# Designing a minibinder for an AraC family regulator

The target is an AraC family transcriptional regulator from Pseudomonadota.

Target sequence: MKNNAASIQQIKANLLTPAENFEQWRDGLASLFETVRPDSEREAFRADLTAYNLGSFLLGLSCASPQMFRRDRQLASAVGVDHLLVQLYVSGKCEFEADGHAGRGKTGDIVCFDMSRQMNSRTSTLEMVSVVIPRELLRLAPRTLDTLHGAVLDGETTFGTLLREHLMSMARVAPRINASESKLAAEATATLISASLSGCGPAGSDLVGGSLQAIQSYIERNLNNPALSPEMLMRHFGLSRSALYRTFEALGGIAEYIRGRRLDRAFLRLTSVGTGRGSVSKLAFACGFSNETAFSRAFRQRFGVPPRNALLETDRRTLVGTPLASPQDNWLQAWLEGLTISSN

Starting minibinder: SETAAERMMRRFPNASFFIRVMVVRILVAEREGDREEMKKLAVELLEPFYEGGKKYAKYRNLYKQSLRFLRQYFSEEEIEEIRKKVEGR

Computed backbone of the complex, before any changes:
């Protein structure tokens, strides 16, 4: 097998006592989930994960005893990724809730979660092939991407069969795949996911009411849409103007909130390894500023450094290639963050 | 009054983003030769991971990452001084 340590990692939680196995599994998955053993599950717990970093996406092969998986807003904030998690149930089943929408997955089904959003899932004993893929690779409109959280693709449909067989094939070739093949595989996988999962989300009901969390999630998913505005939010959530503005009053107002989120996106882009080409004036206009000076003032006020200094420090080096996530400390978090930086 | 963790969560989209902002600020201070600003920022970097002198368990991995970064620029003695300032609040 021609793998280096940076391309494959394992969590082997099957060689110790049940309590020790669960602790290893919980700690190893902490970047993705808070895991909980069922109250009725007594002494037997085993789990294994073999994970492959394929450059543009991650592939995981796992089996595990029954448990609950949770990803709340606080955990999502602690890890800070918004990739899609696509899960093929090779065996087993789940009952889940994704942003208030209940759903189920059975053996053969493919279930998708948006890692920027809340979910919980209760599973039976399972075998699973998982993909973590940056949303930008799917090349879908933001509204379509919004429908993917909690989407279930029946494995017996045409595209269910195609995507399932593709994921099984990826699992077989992952140990031997080289860098150029991995890049092509990412494009193929993204294309199949896009074609297969579009329209499989919760029918007609895109969002739970106008809660602050639901509105913030929608804003985050639509930051690159020039039409994003308080009016767009009012129409989407069915809110009066006074209700929307009251909801965001403690955050400095809805317009300022949106501007802040766009500044955050600009910061991430300026500080990403390998982008090099960030135009400060281009980012200023993307953030809704009429000139670069106003953008630079707002940027420095928010981040404590001018935009040019943020860019120069990133280029000087290795902000991404050093210490935010180390394979020795938490390889899964390092891999997840590596995808975020390359996809922004 | 709100905790440091609550301030971080309100101001920035997530803890990883906050760490990136603080890392960039520390690197700029290092480039400017401002050692005292570096130490001040290191305290601010670690502060959200504490409550009453205890670390939040759910942020354990991000806390370890932050320490790994600081060890590139600070001695272990300096790291302990910074941690004591955070713990003493």
């Amino acid at each position: 097998m021609k793998n280096n340590a940076a391309s494959i990692q394992q969590i082997k939680a099957n060689l110790l006592t049940p309590a020790e196995n669960f602790e290893q599994w919980r700690d190893g998955l902490a970047s993705l989930f808070e895991t909980v053993r069922p109250d009725s599950e007594r002494e037997a717990f085993r789990a294994d994960l073999t994970a492959y970093n394929l450059g543009s996406f991650l592939l995981g092969l796992s089996c595990a005893s029954p448990q609950m998986f949770r990803r709340d807003r606080q955990l999502a904030s602690a890890v800070g990724v918004d990739h899609l998690l696509v899960q093929l149930y090779v065996s087993g089943k789940c009952e889940f809730e994704a942003d208030g929408h209940a759903g189920r997955g059975k053996t053969g089904d493919i279930v998708c979660f948006d890692m920027s959003r809340q979910m919980n899932s209760r599973t039976s004993t399972l075998e699973m092939v998982s993909v973590v893929i940056p949303r930008e690779l799917l090349r879908l409109a933001p509204r379509t991407l919004d429908t993917l959280h909690g989407a279930v693709l029946d494995g017996e449909t045409t595209f269910g069969t195609l995507l399932r067989e593709h994921l099984m094939s990826m699992a077989r070739v992952a140990p031997r795949i080289n860098a150029s093949e991995s890049k092509l595989a990412a494009e193929a996988t993204a294309t199949l996911i896009s074609a297969s999962l579009s329209g499989c989300g919760p029918a007609g009901s895109d969002l739970v009411g106008g809660s602050l969390q639901a509105i913030q999630s929608y804003i985050e998913r639509n930051l690159n849409n020039p039409a994003l505005s308080p009016e767009m939010l009012m129409r989407h959530f069915g809110l009066s103007r006074s209700a929307l503005y009251r909801t965001f009053e403690a955050l400095g107002g809805i317009a300022e909130y949106i501007r802040g989120r766009r500044l955050d996106r600009a910061f991430l882009r300026l500080t990403s390894v390998g982008t090099g080409r960030g135009s400060v004036s281009k980012l200023a206009f993307a953030c809704g500023f009429s000139n670069e000076t106003a953008f630079s003032r707002a940027f420095r006020q928010r981040f404590g450094v001018p935009p040019r200094n943020a860019l120069l420090e990133t280029d000087r080096r290795t902000l991404v290639g050093t210490p935010l996530a180390s394979p020795q400390d938490n390889w899964l978090q390092a891999w997840l963050e590596g995808l975020t930086i390359s996809s922004n | 009054s709100e905790t440091a963790a609550e301030r971080m969560m309100r101001r920035f989209p997530n803890a990883s983003f906050f760490i990136r902002v603080m890392v960039v600020r520390i690197l700029v201070a290092e480039r400017e030769g401002d050692r005292e600003e570096m130490k001040k920022l290191a305290v601010e970097l670690l502060e959200p991971f504490y409550e009453g002198g205890k670390k939040y368990a759910k942020y354990r991995n991000l806390y370890k990452q932050s320490l790994r970064f600081l060890r590139q620029y600070f001695s272990e003695e300096e790291i302990e001084e910074i941690r004591k300032k955070v713990e003493g609040r």

Every structure here is computed, and every verdict on binding comes from prediction rather than measurement.

## The binder's second helix and target F267

Q: The starting design is the first parent, meaning the best design so far. How does a candidate with A15T+R20M+V24W, all in its helix 2, compare?

A: Predicted binding is much weaker, and the parent stays. Binder A15 has no steady contact, but R20 lies against target F267 and L268 and hydrogen-bonds to T271, while V24 meets target F267, A310 and L319. Methionine cannot reproduce arginine's hydrogen bonds, and tryptophan may crowd the valine site. The candidate has no reliable modelled placement, so both explanations are inferences.

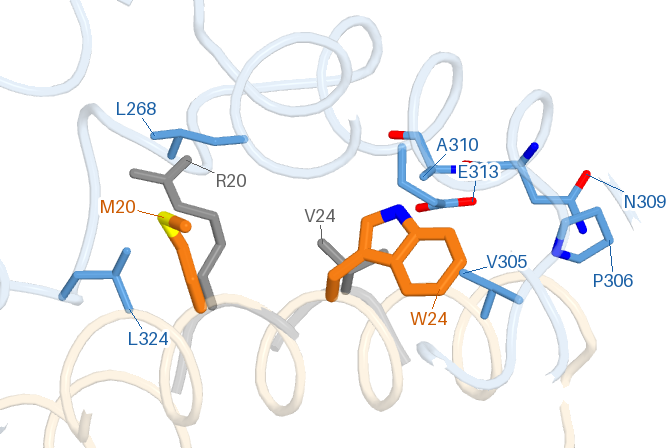
R20M and V24W laid onto the parent's pose near target L268, V305 and A310, with old side chains gray, new ones orange and target residues blue. The close-ups each come from a single predicted structure, whose polar contacts are dashed; the text counts only contacts that most of the models share.

Q: What follows from V23L+E30D in helix 2 together with L62M in helix 4?

A: The set is predicted to be tolerated, with little change, so the parent is kept. Binder position 23 trades contact with target L319 for a graze of L324. The shorter D30 loses the salt bridge to target R316, and M62, at a previously idle position, brushes target A78 and Q333. The lost contacts may be dispensable, or offset by new ones around target A78.

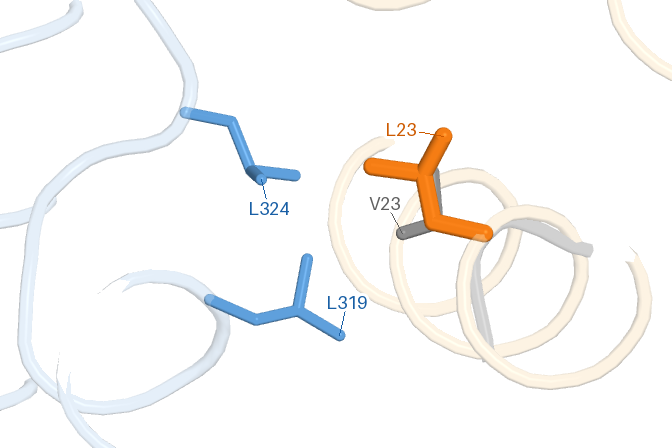
V23L beside target L319 and L324.

Q: How does helix 2 respond to F17M+R20M+V28P?

A: These substitutions are predicted to be very damaging and are dropped. In the parent, F17 rests against target D264, F267 and F303, and V28 against target V305. No convincing complex emerges for the candidate. R20 is again missing, but proline also removes a backbone hydrogen-bond donor and could distort the helix, so the cause is unresolved.

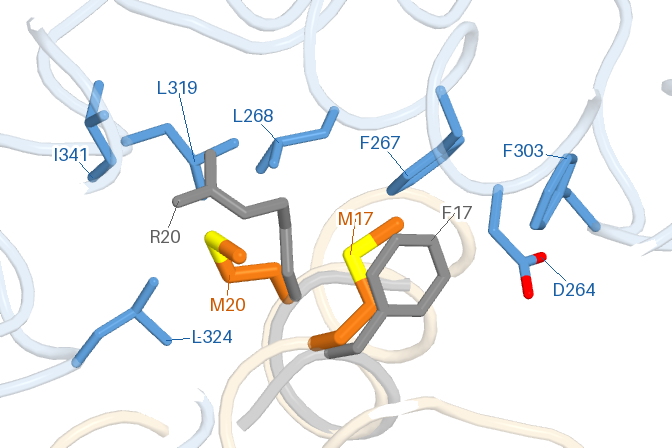
R20M and F17M laid onto the parent's pose near target D264, F267, L268 and F303.

Q: What about A5L in helix 1, combined with F17L+V21D in helix 2?

A: This candidate is predicted to bind more tightly and becomes the parent. Binder L5 just reaches target Q74, where alanine made no steady contact. L17 keeps target D264 and F267 but exchanges F303 for L268, and D21 keeps F267 while losing F303. Aspartate is an unlikely partner for an aromatic surface, so these local changes explain little. The binder also shifts, adding hydrogen bonds from R20 to the backbone of target G321 and from the K55 backbone to target R26. That repositioning may be what helps.

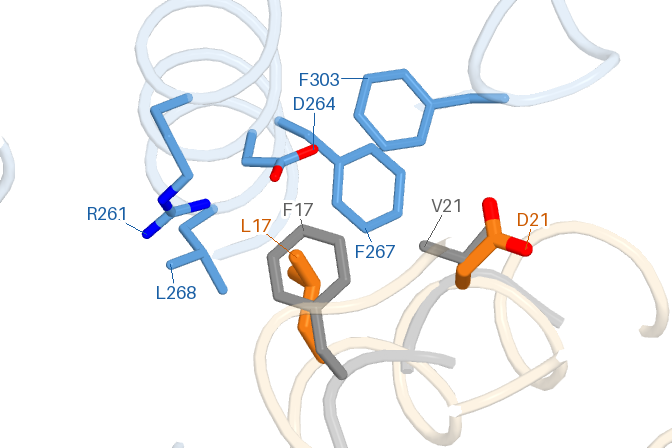
F17L and V21D near target D264, F267, L268 and F303.

Q: Next come R20F+L27V in helix 2 and K58E in helix 4. What is the effect?

A: The result is a large predicted loss, with no dependable pose, and the parent stands. Phenylalanine cannot make R20's hydrogen bonds to target T271 and G321. Valine shortens a side chain that reached target E313 and R317. Binder K58 lay among target A30, L75, A78 and V79 while hydrogen-bonding to S31 and Q333, and a shorter, negative glutamate probably suits that largely nonpolar site poorly.

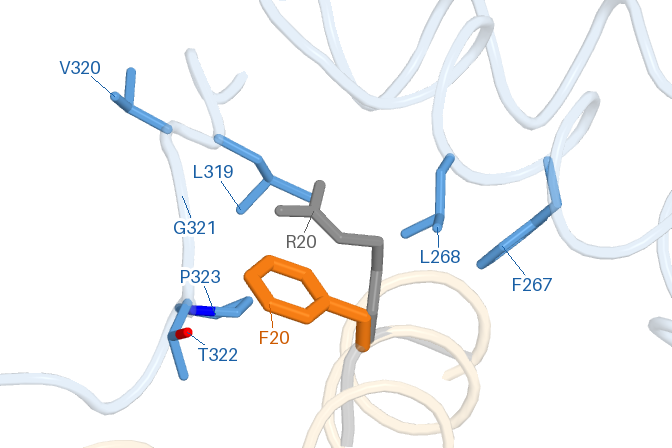
R20F laid onto the parent's pose near target F267, L268 and G321.

Q: Where does A15Y+V24F+R31N, all in helix 2, leave the design?

A: It is predicted to bind far more weakly, so nothing carries forward. Binder A15 now sits against target A78, with a backbone hydrogen bond to S77, and V24 fits against target F267, T271 and A310. Aromatic rings may be too large for either site. Asparagine also cannot form R31's salt bridge with target E313. The model finds no settled arrangement in which to check these ideas.

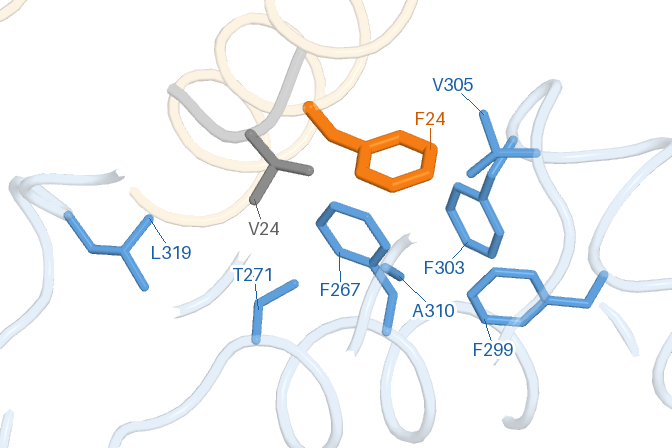
V24F among target F267, T271, F303 and A310.

## The binder's fourth helix and target A78

Q: How does Y59F in helix 4 fare alongside D21V+R31K in helix 2?

A: The combination is predicted to be harmless but no real advance, and the parent remains. Without its hydroxyl, binder F59 loses the hydrogen bonding to the backbone of target Q74 and A78, though the ring still touches them. V21 regains target F303. K31 loses the salt bridge to target E313 and stays near the like-charged R316. Better nonpolar contact may balance the polar losses.

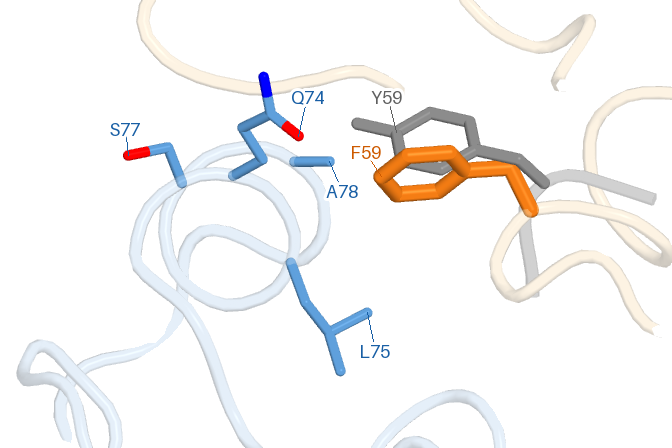
Y59F beside target Q74, L75 and A78.

Q: What if Y59F comes instead with V24I in helix 2 and L62F in helix 4?

A: Predicted binding is weaker, and the candidate is set aside. Binder F59 now touches only target A78. I24 has the same neighbors as valine, target F267, T271 and A310, and F62 only skims target A78, as leucine did. The added bulk finds no new partners to make up for the missing hydroxyl, although no single substitution can be blamed.

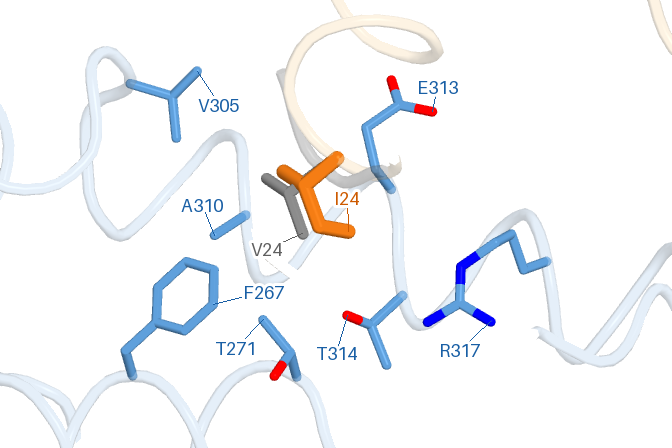
V24I near target F267, T271 and A310.

Q: What does L17E in helix 2 do together with K58Y+Q65R in helix 4?

A: The trio is predicted to be advantageous, making this the new parent. Binder E17 leaves target D264, F267 and L268 for a salt bridge with R261, despite the nearby negative E220. Y58 keeps lysine's contacts with target A30, L75, A78 and V79, and hydrogen-bonds to the A78 backbone instead of S31 and Q333. Its broad ring plausibly covers this patch better. R65 retains the hydrogen bond to target N330 and adds one to the D329 backbone. Any of the three could contribute.

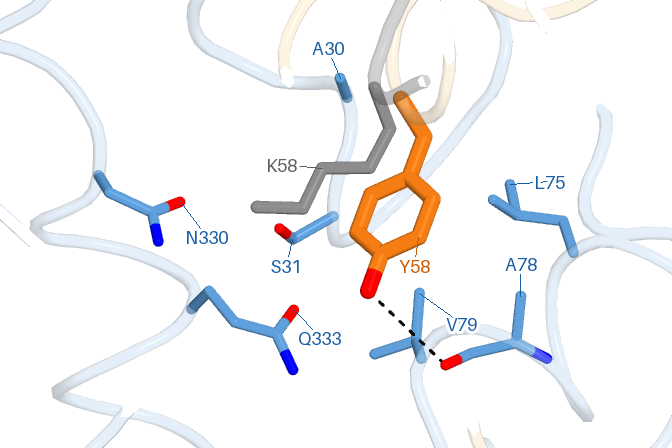
K58Y among target A30, L75, A78, V79 and Q333.

Q: How does the design take A15P+R20E in helix 2 with A57R in helix 4?

A: They are predicted to be severely harmful and are not kept. The parent's A15 makes a backbone hydrogen bond with target A78, which proline could disturb. R20 hydrogen-bonds to the backbone of target G321 and touches P323, and glutamate reverses its charge. Binder A57 lies against target R26, so arginine would bring bulk and a like charge there. These remain inferences, because the candidate's placement is uncertain.

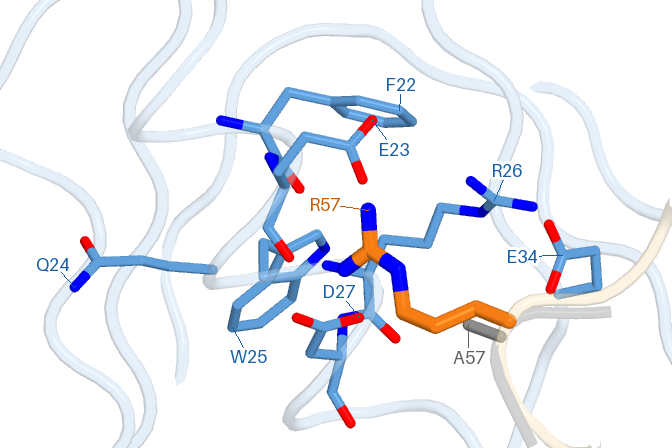
A57R laid onto the parent's pose near target E23, R26, D27 and E34.

## The binder's second helix and target L268

Q: What comes of R10Q in helix 1 plus R20Q+R31Y in helix 2?

A: Predicted binding is far weaker, leaving the parent in place. Binder position 10 only grazes the target around L251, before and after. Q20 gives up target G321 and P323 for L268 and a hydrogen bond to R261. Y31 lies against target V305, N309 and E313 but loses arginine's hydrogen bonds to the backbone of N309 and L311. The new contacts apparently do not replace what the long, charged side chains provided.

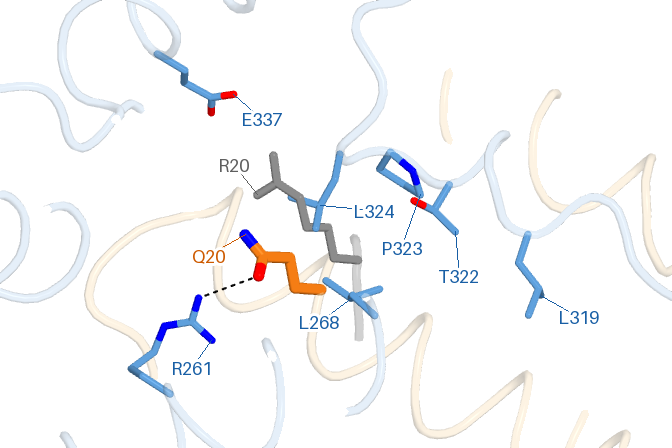
R20Q near target R261, L268, P323 and E337.

Q: And A15R+R20Y+L27D, all within helix 2?

A: This brings a large predicted loss and is discarded. Binder R15 gains a salt bridge with target E337 but loses the backbone hydrogen bond to A78. Y20 touches target L268 in place of G321 and P323, and D27 abandons leucine's nonpolar contact with target L312. An attractive new charge pair can evidently be outweighed by the changes around it.

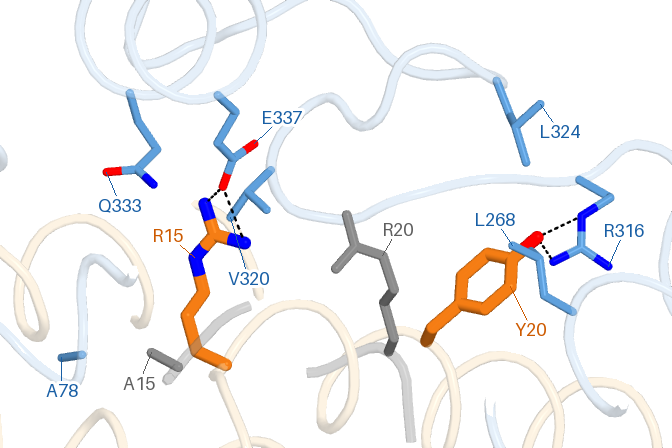
R20Y and A15R near target A78, L268, Q333 and E337.

Q: How does F18Y+D21V in helix 2 perform with K64R in helix 4?

A: The set is predicted to be helpful, and this candidate becomes the parent. Binder position 18 has no steady target contact with either ring. V21 removes a negative charge beside target D264 and nestles against D264, F267 and F303. R64 forms a salt bridge with target D329, which lysine did not. Both changes make chemical sense, but D21V earlier belonged to a neutral set, so it cannot take the credit alone.

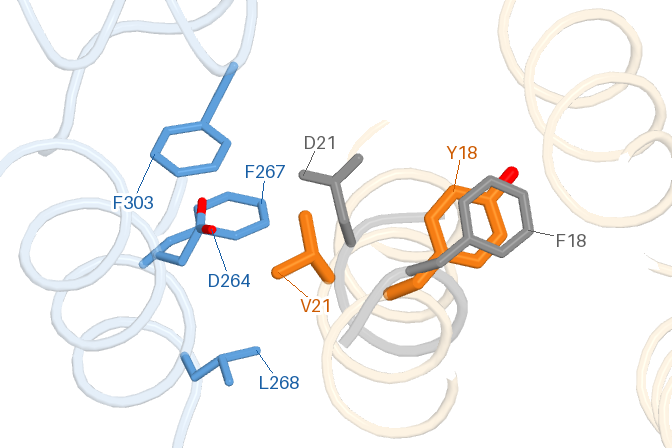
D21V and F18Y near target D264, F267 and F303.

## Binder positions 58 and 59 and their surroundings

Q: What happens with V24I in helix 2 and Y59H+S66M in helix 4?

A: The candidate is predicted to bind more weakly, so the parent is retained. Binder I24 keeps target F267 and T271 but loses L268. The smaller H59 loses tyrosine's hydrogen bond and contact with target Q74, and scarcely reaches A78. Position 66 merely trades a light touch on target L324 for one on P323. Both candidates containing V24I also alter Y59, so those effects cannot be separated.

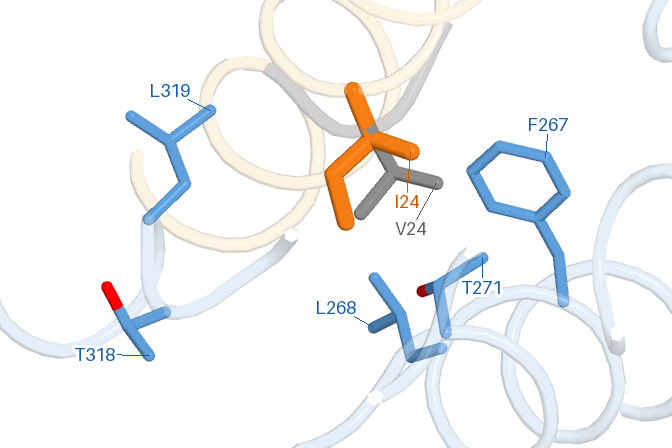
V24I beside target F267, L268 and T271.

Q: What is the outcome of N14L in the loop before helix 2, S16L in that helix and Y58L in helix 4?

A: Together they are predicted to be highly damaging and are not adopted. Binder L14 still touches target G80, but L16 loses serine's hydrogen bond to target E337 and its contact with P323. L58 keeps target A30 and V79 while losing S31, L75, A78 and Q333. Leucine seems too small to cover the tyrosine site, and it offers E337 no polar partner at position 16.

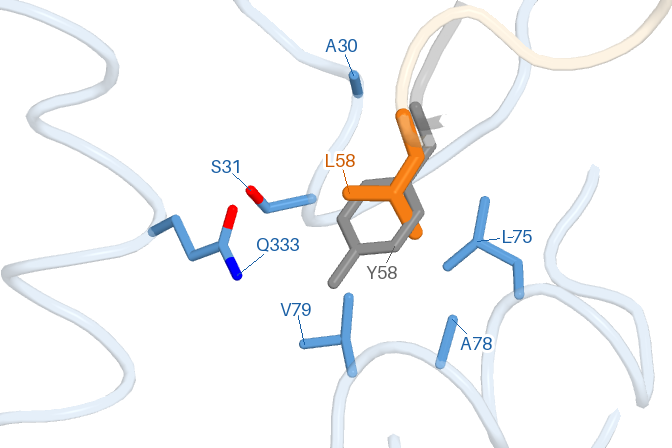
Y58L among target A30, S31, L75, A78, V79 and Q333.

## What the target wants from a binder

The best design is the F18Y+D21V+K64R candidate. Relative to the start it carries A5L+F17E+F18Y+K58Y+K64R+Q65R, with position 21 back to valine, and its predicted binding is much stronger.

Final minibinder: SETALERMMRRFPNASEYIRVMVVRILVAEREGDREEMKKLAVELLEPFYEGGKKYAYYRNLYRRSLRFLRQYFSEEEIEEIRKKVEGR

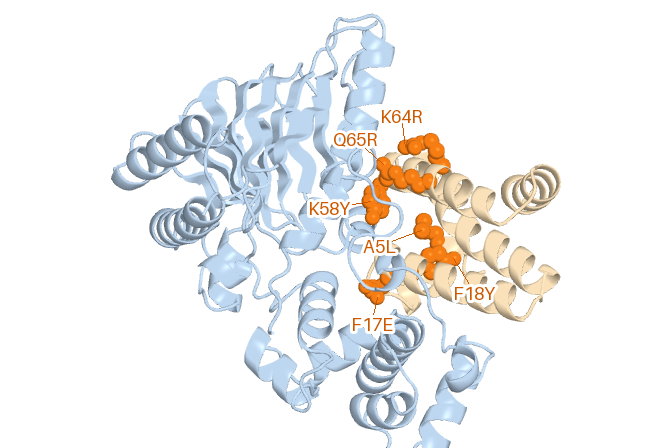
The whole final complex, with the target pale blue, the binder pale orange and side chains that differ from the start as orange spheres.

Since substitutions always come in groups, the preferences at individual positions are inferred. In helix 2, the predictions favor compact valines at binder positions 21 and 24 against the surface around target F267. They favor arginine at 20, which in the final model touches target L268 and P323, hydrogen-bonds to the G321 backbone and pairs with E337. Every candidate replacing it shows a large predicted loss. The same holds for A15, whose backbone meets that of target A78. Nearby, binder S16 offers a hydroxyl to target E337, and E17 a negative charge to target R261.

In helix 4, the predictions favor tyrosine at 58 to cover target A30, L75, A78 and V79, and more tentatively at 59 to reach Q74. Arginines at binder positions 64 and 65 suit the acidic target D329.

They disfavor combinations that replace R20, enlarge A15 or V24, put glutamate or leucine at 58, or introduce proline into helix 2.